Tuning a minibinder against FabZ

The starting design is a 64-residue minibinder with three helices, modelled against FabZ, the 3-hydroxyacyl-[acyl-carrier-protein] dehydratase, from Alphaproteobacteria.

Target sequence: MTKPGEHEASANLSAILEAIPHRYPFLLIDRITEYVAYEHAVMLKNVTINEGFFQGHFPEHPVMPGVLVVEAMAQAAGVFAVRSIGKEGQDHIVYLMGLDSVRFRRPVVPGDQLWIRVEKQRIRENVWRVGATAEVDGERAAEAVLTAMIRHRDQWTEDG

Starting binder: MKKEDIKEIFKKLNTAEDMTLEDVIKLLKILQKEFGLNQDIEPKSPSSLAQAYLEAKKAYAKQQ

Computed backbone of the complex, before any changes:
Amino acid sequence: MTKPGEHEASANLSAILEAIPHRYPFLLIDRITEYVAYEHAVMLKNVTINEGFFQGHFPEHPVMPGVLVVEAMAQAAGVFAVRSIGKEGQDHIVYLMGLDSVRFRRPVVPGDQLWIRVEKQRIRENVWRVGATAEVDGERAAEAVLTAMIRHRDQWTEDG
Amino acid sequence: MKKEDIKEIFKKLNTAEDMTLEDVIKLLKILQKEFGLNQDIEPKSPSSLAQAYLEAKKAYAKQQ
């Protein structure tokens, strides 16, 4: 059993599927590689030549669009927040309410491994402010600050 | 708008180097106008930005 603040081993895709509702073809996170509840997580996306967003024009110069890199960072933040809550997180929904300080630093291309780090900056009740970075080969590719609200699923079914 | 101008906008969106979020949204709106797309872009929603890009790319591919 992992104590708060203790490094956990990597987790497979099932842990991601339990935490967020994203599915094919919009789910972008492959693996959780590092995780410390309420502190930070590191997640991996393998960027392959067969990604749907590479279809079409510009086949000589395929580049993962920056907005999709940020979407991957947002999915990672959601996984981090829900998994930190633990068993209770399974009954919650993540809403992205904020996106700030977005910077794009370098292109991301097929063959890259996109290492996404998310860190808690502030938690007030059900609102999480999360700093996020994405790196390839140790170089910053993107960064953002994400604000997520986590709400209990039952609150929506009563008002239906 | 010329094909070369549209290709340049996609190239900028793909690399996005040294662009701010405001720059990205501006380029996405230009593409929406060009292709007659009426999606609202929610600037604080990463999925909204990604979807706007993907729909514009799909529309561009259909014209080729």
């Amino acid at each position: 059993m992992t104590k708060p603040g203790e490094h956990e081993a990597s987790a497979n895709l099932s842990a991601i599927l339990e935490a967020i509702p994203h599915r094919y073809p919009f789910l972008l996170i492959d693996r959780i590689t590092e995780y410390v509840a309420y502190e930070h997580a590191v997640m991996l996306k393998n960027v392959t030549i067969n990604e749907g967003f590479f279809q079409g024009h510009f086949p000589e110069h395929p580049v993962m669009p920056g907005v999709l890199v940020v979407e991957a960072m947002a999915q990672a933040a959601g996984v981090f927040a829900v998994r930190s809550i633990g068993k209770e997180g399974q009954d919650h929904i993540v809403y992205l309410m904020g996106l700030d300080s977005v910077r794009f630093r370098r292109p991301v291309v097929p063959g890259d491994q996109l290492w996404i780090r998310v860190e808690k900056q502030r938690i007030r009740e059900n609102v999480w402010r999360v700093g996020a970075t994405a790196e390839v080969d140790g170089e910053r590719a993107a960064e953002a600050v994400l604000t997520a609200m986590i709400r209990h699923r039952d609150q929506w079914t009563e008002d239906g | 708008m010329k094909k070369e101008d549209i290709k340049e906008i996609f190239k900028k969106l793909n690399t996005a180097e040294d662009m701010t979020l405001e720059d990205v949204i501006k380029l996405l709106k230009i593409l929406q106008k060009e292709f007659g797309l009426n999606q609202d872009i929610e600037p604080k929603s990463p999925s909204s930005l990604a979807q706007a890009y993907l729909e514009a790319k799909k529309a561009y591919a259909k014209q080729q």

The binder's first helix lies against a target loop carrying H57, F58 and V63. Its second helix and the loop before it meet target L99, V102 and F104. Its third helix runs from target V70 and A74, past F26, V67 and L68, to F53 and H57.

All structures here are computer models, and every effect on binding is predicted by scoring them, not measured. Mutations are always in the binder, and each variant is compared with the parent sequence, the best design so far.

Problem: Binder L21 rests on target L99 and V102, while K57 lies against target H57 and hydrogen bonds to the F53 backbone. What does L21N+K57T do?

Solution: The variant ranks far worse. N21 only grazes the leucine's partners, and T57 hardly reaches target Q55 and H57. New hydrogen bonds from binder N14 and Y53 to H57 do not compensate. Lost hydrophobic contact or lost reach could each be responsible.

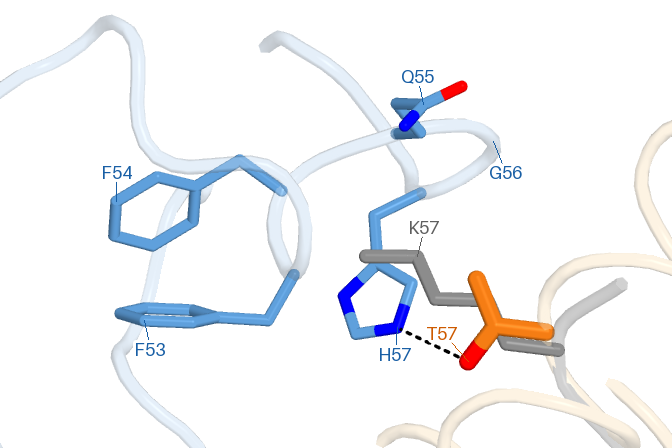
K57T near target F53, Q55 and H57, with the old side chain gray, the new one orange and target residues blue. Dashes in these pictures mark polar contacts in a single prediction; the text goes by what most predictions agree on, which may be fewer bonds.

Problem: L49, in the third helix, sits against target V67. How does L49V fare?

Solution: Predicted affinity decreases sharply. V49 still meets V67, though binder A50 loses target L68. That small change hardly explains the drop, but valine's shorter reach and poorer fit to a helix may contribute.

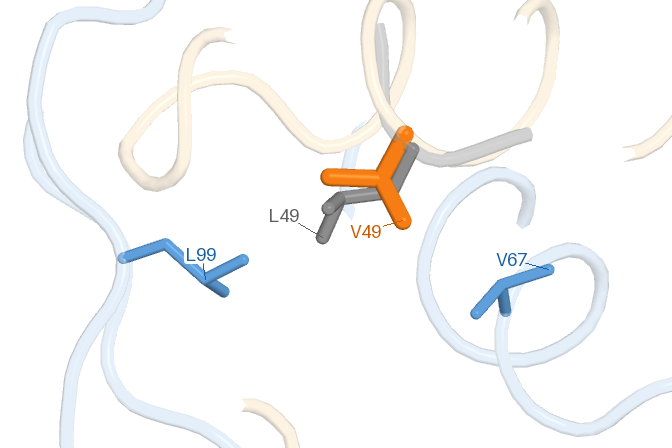
L49V beside target V67 and L99.

Problem: P46, early in the third helix, nestles among target V70, A74, L96 and L99, and Y60 leans on target H57. What happens with P46G+Y60N?

Solution: The calculation strongly disfavors the pair and yields no reliable binding pose. Glycine may loosen the helix and asparagine gives up an aromatic surface, but their effects cannot be separated.

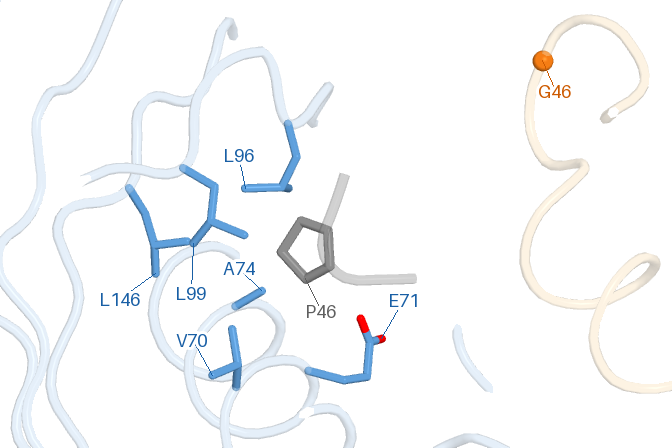
P46G overlaid on the parent's pose, near target V70, A74, L96 and L99.

Problem: In the first helix, L13 just brushes target P65 and G66, and N14 contacts V63. How does L13T+N14F compare?

Solution: It is far inferior by the score. T13 makes no lasting target contact, while F14 spreads over target H57, V63 and P65. Binder K11 gains target F58, but K57 loses its bond to the F53 backbone. The ring may shift the helices, or threonine may weaken the binder's fold.

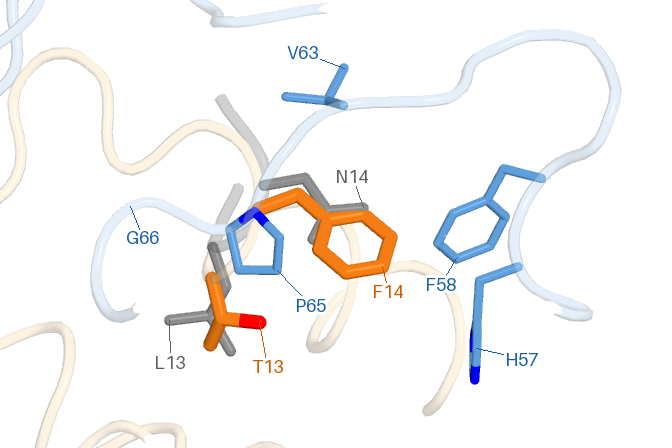
L13T+N14F with target H57, F58, V63, P65 and G66.

Problem: Binder P46 faces the nonpolar patch of target V70, A74, L96 and L99. What about P46N alone?

Solution: This variant ranks much worse, and the model cannot place it with confidence. A polar amide probably suits these greasy surroundings poorly, since it would shed water without finding good hydrogen-bond partners.

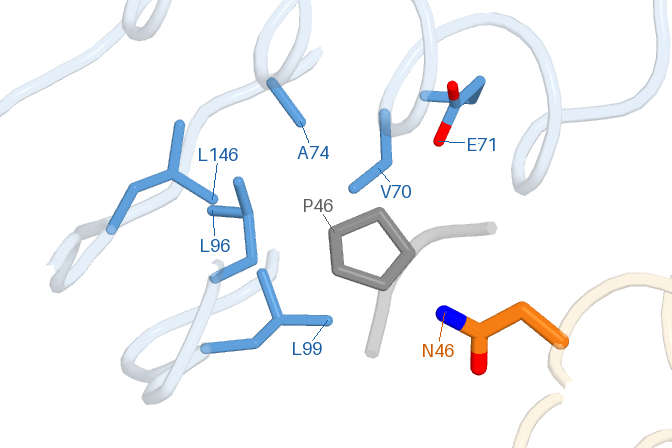
P46N superimposed on the parent's pose, among target V70, A74, L96 and L99.

Problem: Binder F10 presses on target H57 and F58, and K57 contacts target H57 and the F53 backbone. What follows from F10W+K57G?

Solution: Predicted affinity decreases steeply. W10 keeps H57 and hydrogen bonds to the target G56 backbone, but both it and binder K7 lose F58. G57 scarcely contacts the target, while binder N14 and Y53 bond to H57. The loss of F58 packing and a glycine within a helix are both plausible costs.

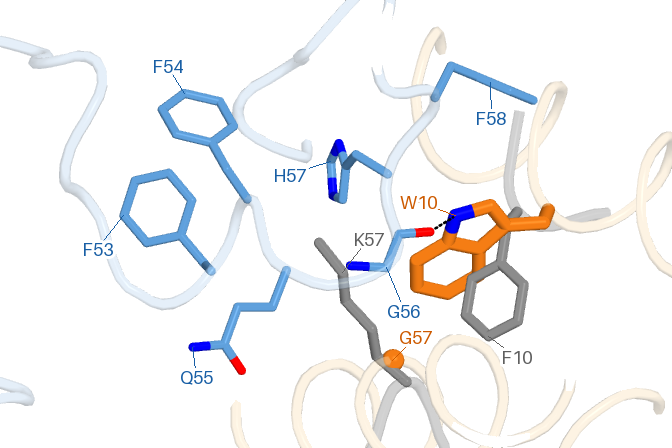
F10W+K57G alongside target F53, G56, H57 and F58.

Problem: The parent still has P46 against target V70, A74, L96 and L99. Where does P46A land?

Solution: It is favored by the calculation and becomes the parent sequence. A46 touches only V70, but backbone hydrogen bonds appear between binder N14 and target G66, and between binder K44 and target L99. Binder K11 also reaches F58. Alanine may let the chain settle more closely while remaining nonpolar, unlike asparagine, and helix-friendly, unlike glycine.

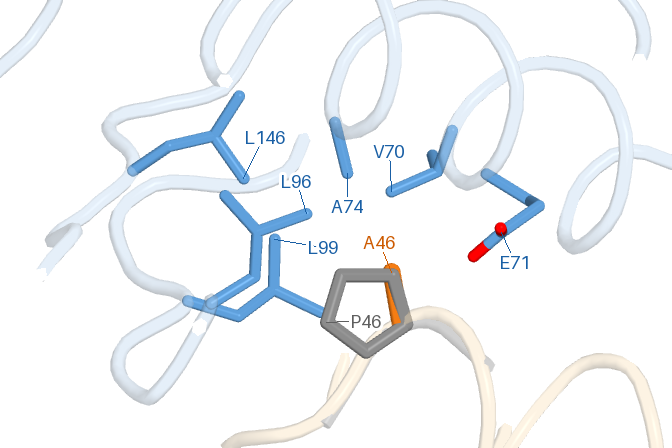
P46A facing target V70, A74, L96 and L99.

Problem: Binder A50, in the third helix, is tucked against target F26, L68 and E71. What is the effect of A50H?

Solution: The score judges it far inferior, and no dependable pose emerges. The likely reason is that an imidazole ring needs more room than this close approach between helix and target allows.

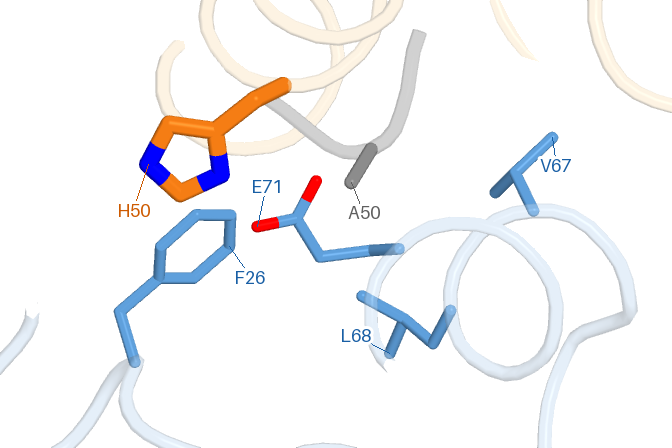
A50H laid over the parent's pose, with target F26, V67, L68 and E71.

Problem: Binder V24 touches target F104. K44, in the loop before the third helix, makes backbone hydrogen bonds with target G98 and L99 and a salt bridge with D100. How does V24F+K44E rank?

Solution: It ranks far worse. F24 reaches target V67 as well as F104, while binder L49 loses V67. E44 keeps the L99 bond but loses the G98 bond and the salt bridge. Repulsion from D100 and crowding by the new ring could both matter.

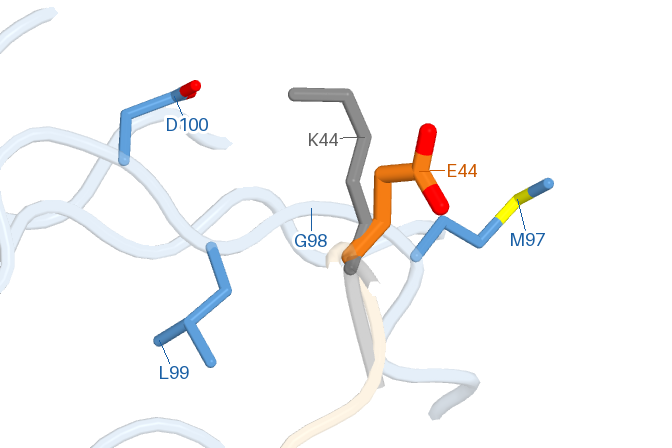
K44E next to target G98, L99 and D100.

Problem: Binder S47 contacts target F26 and bonds through its backbone to E71. K57 lies on target H57 and bonds to the F53 and Q55 backbones. What does S47G+K57M bring?

Solution: The pair is heavily disfavored by the calculation, with no trustworthy pose. Glycine may destabilize the helix, and methionine cannot donate lysine's hydrogen bonds, but neither is tested alone.

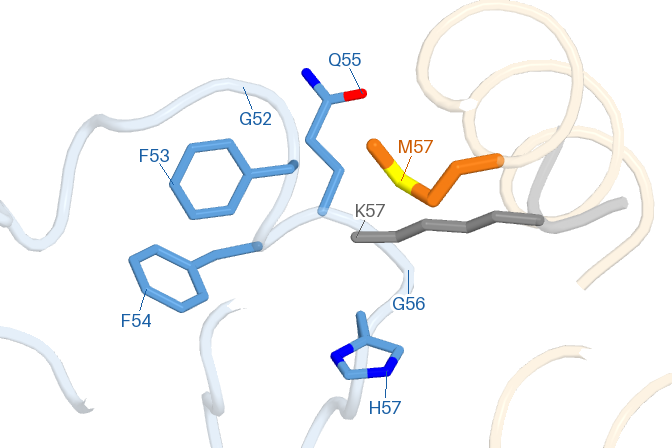
K57M with target F53, Q55 and H57.

Problem: Binder K11 rests on target F58, and L21, in the second helix, on target L99. What comes of K11Y+L21P?

Solution: Predicted affinity decreases greatly. Neither new residue holds a consistent target contact. Binder A46 gains L99, but the N14 bond to target G66 and the K44 salt bridge to D100 disappear. Proline could distort the helix, though the tyrosine may share the blame.

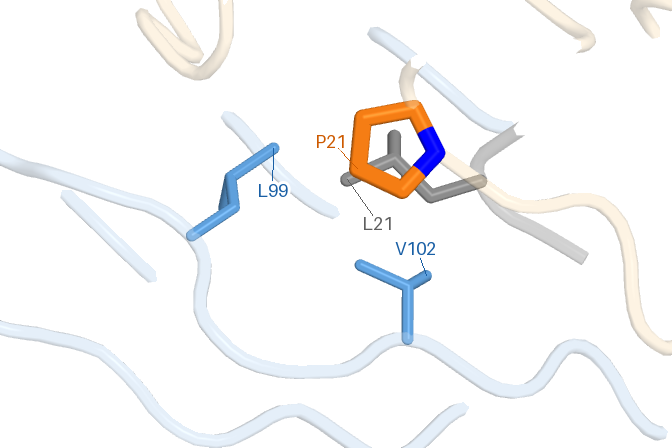
L21P near target L99 and V102.

Problem: Binder A50 sits against target F26, L68 and E71. How does A50V perform?

Solution: It is inferior by the score. V50 meets target V67, L68 and E71 but not F26, and binder S47 and L54 lose F26 and L68 respectively. Binder T15, M19 and T20 gain contacts with target P107, F104 and R103, without making up the difference. As with histidine, extra bulk probably displaces the helix, here more mildly.

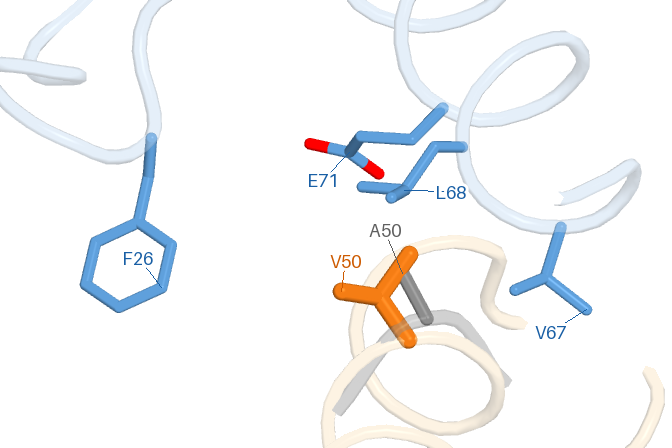
A50V among target F26, V67, L68 and E71.

Problem: Binder K11 contacts target F58, and D18, in the loop after the first helix, only skims target F104. What does K11I+D18G change?

Solution: Predicted affinity increases, and both mutations join the parent sequence. I11 stays on F58, and G18 forms a backbone hydrogen bond with F104. Binder K7 gains a salt bridge to target E60, N14 reaches P65 and E17 meets R105, although K57 loses its F53 bond. Isoleucine plausibly suits the aromatic ring and glycine may let the loop turn closer, but neither can take sole credit.

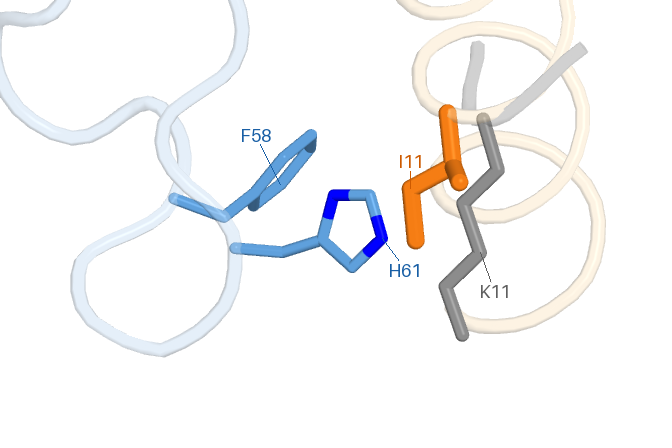
K11I beside target F58 and H61.

Problem: Binder K7 now lies on target F58 and pairs with E60. What about K7R?

Solution: The ranking is essentially unchanged, so the parent sequence keeps lysine. R7 makes the same contacts, suggesting that either long, positive side chain serves.

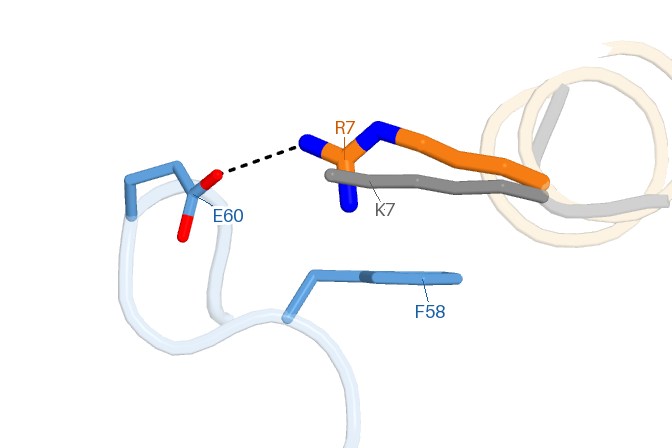
K7R with target F58 and E60.

Problem: Binder F10 covers target H57 and F58. How does F10A compare?

Solution: It ranks much worse. A10 retains only F58, and binder K7, N14 and E17 lose target F58, P65 and R105 respectively. A few contacts form elsewhere, including binder L21 with target V102. The phenyl ring probably helps seat the first helix in a way a methyl group cannot.

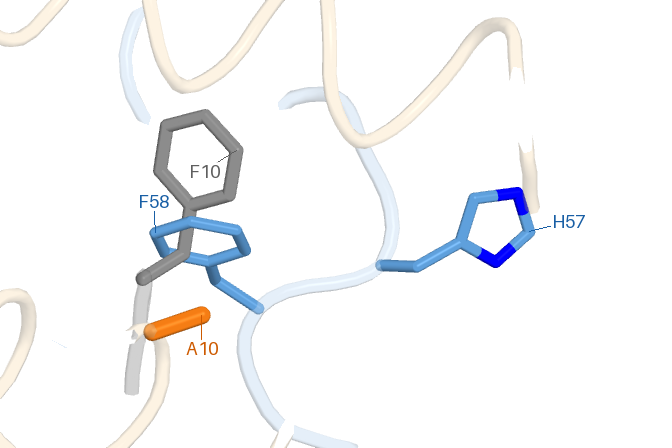
F10A next to target H57 and F58.

Problem: Binder A50 now touches target F26 and E71, while K57 lies against target F53 and H57 and bonds to the Q55 backbone. What does A50V+K57L do?

Solution: The calculation disfavors it. V50 again trades F26 for V67 and L68, and L57 keeps only H57. Binder F10, S47 and L54 lose contacts, while E17 and L21 gain target R106 and V102. Valine alone already ranked worse in an earlier parent, so the leucine's share is unclear.

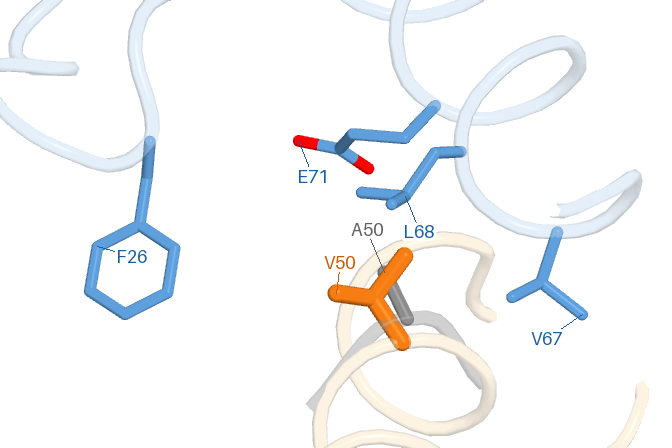
A50V against target F26, V67, L68 and E71.

The best design overall is K11I+D18G+P46A, which ranks far better than the start and has a confidently predicted interface.

Final binder: MKKEDIKEIFIKLNTAEGMTLEDVIKLLKILQKEFGLNQDIEPKSASSLAQAYLEAKKAYAKQQ

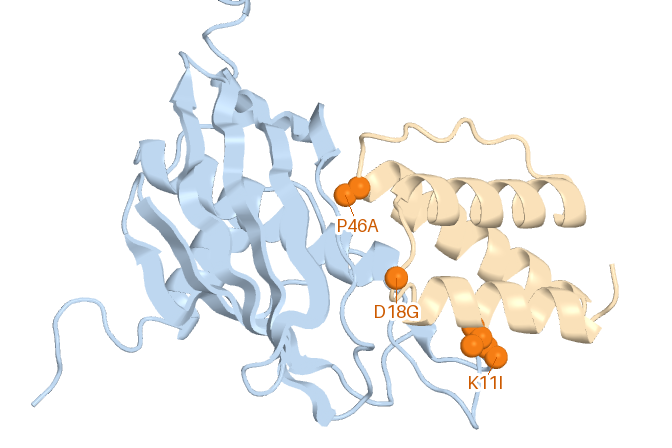
The final complex, with the target pale blue, the binder pale orange and side chains that differ from the start as orange spheres.

The predictions favor a third helix with small residues where it comes closest to FabZ: alanine at binder position 46 against target V70, and at 50 against F26 and E71, with leucine at 49 on V67. In the first helix they favor phenylalanine at 10 on target H57 and F58, and lysine or arginine at 7 beside E60. Isoleucine at 11 and glycine at 18 are favored together, with the binder's backbone bonding to target G66, L99 and F104.

Binder L21 on target L99, K44 beside D100 and K57 near the Q55 backbone also look worth keeping, though they were changed only in pairs. The predictions argue against bulk at 50, asparagine at 46, valine at 49 and alanine at 10, and more tentatively against glycine or proline substitutions in the helices and a negative charge facing target D100.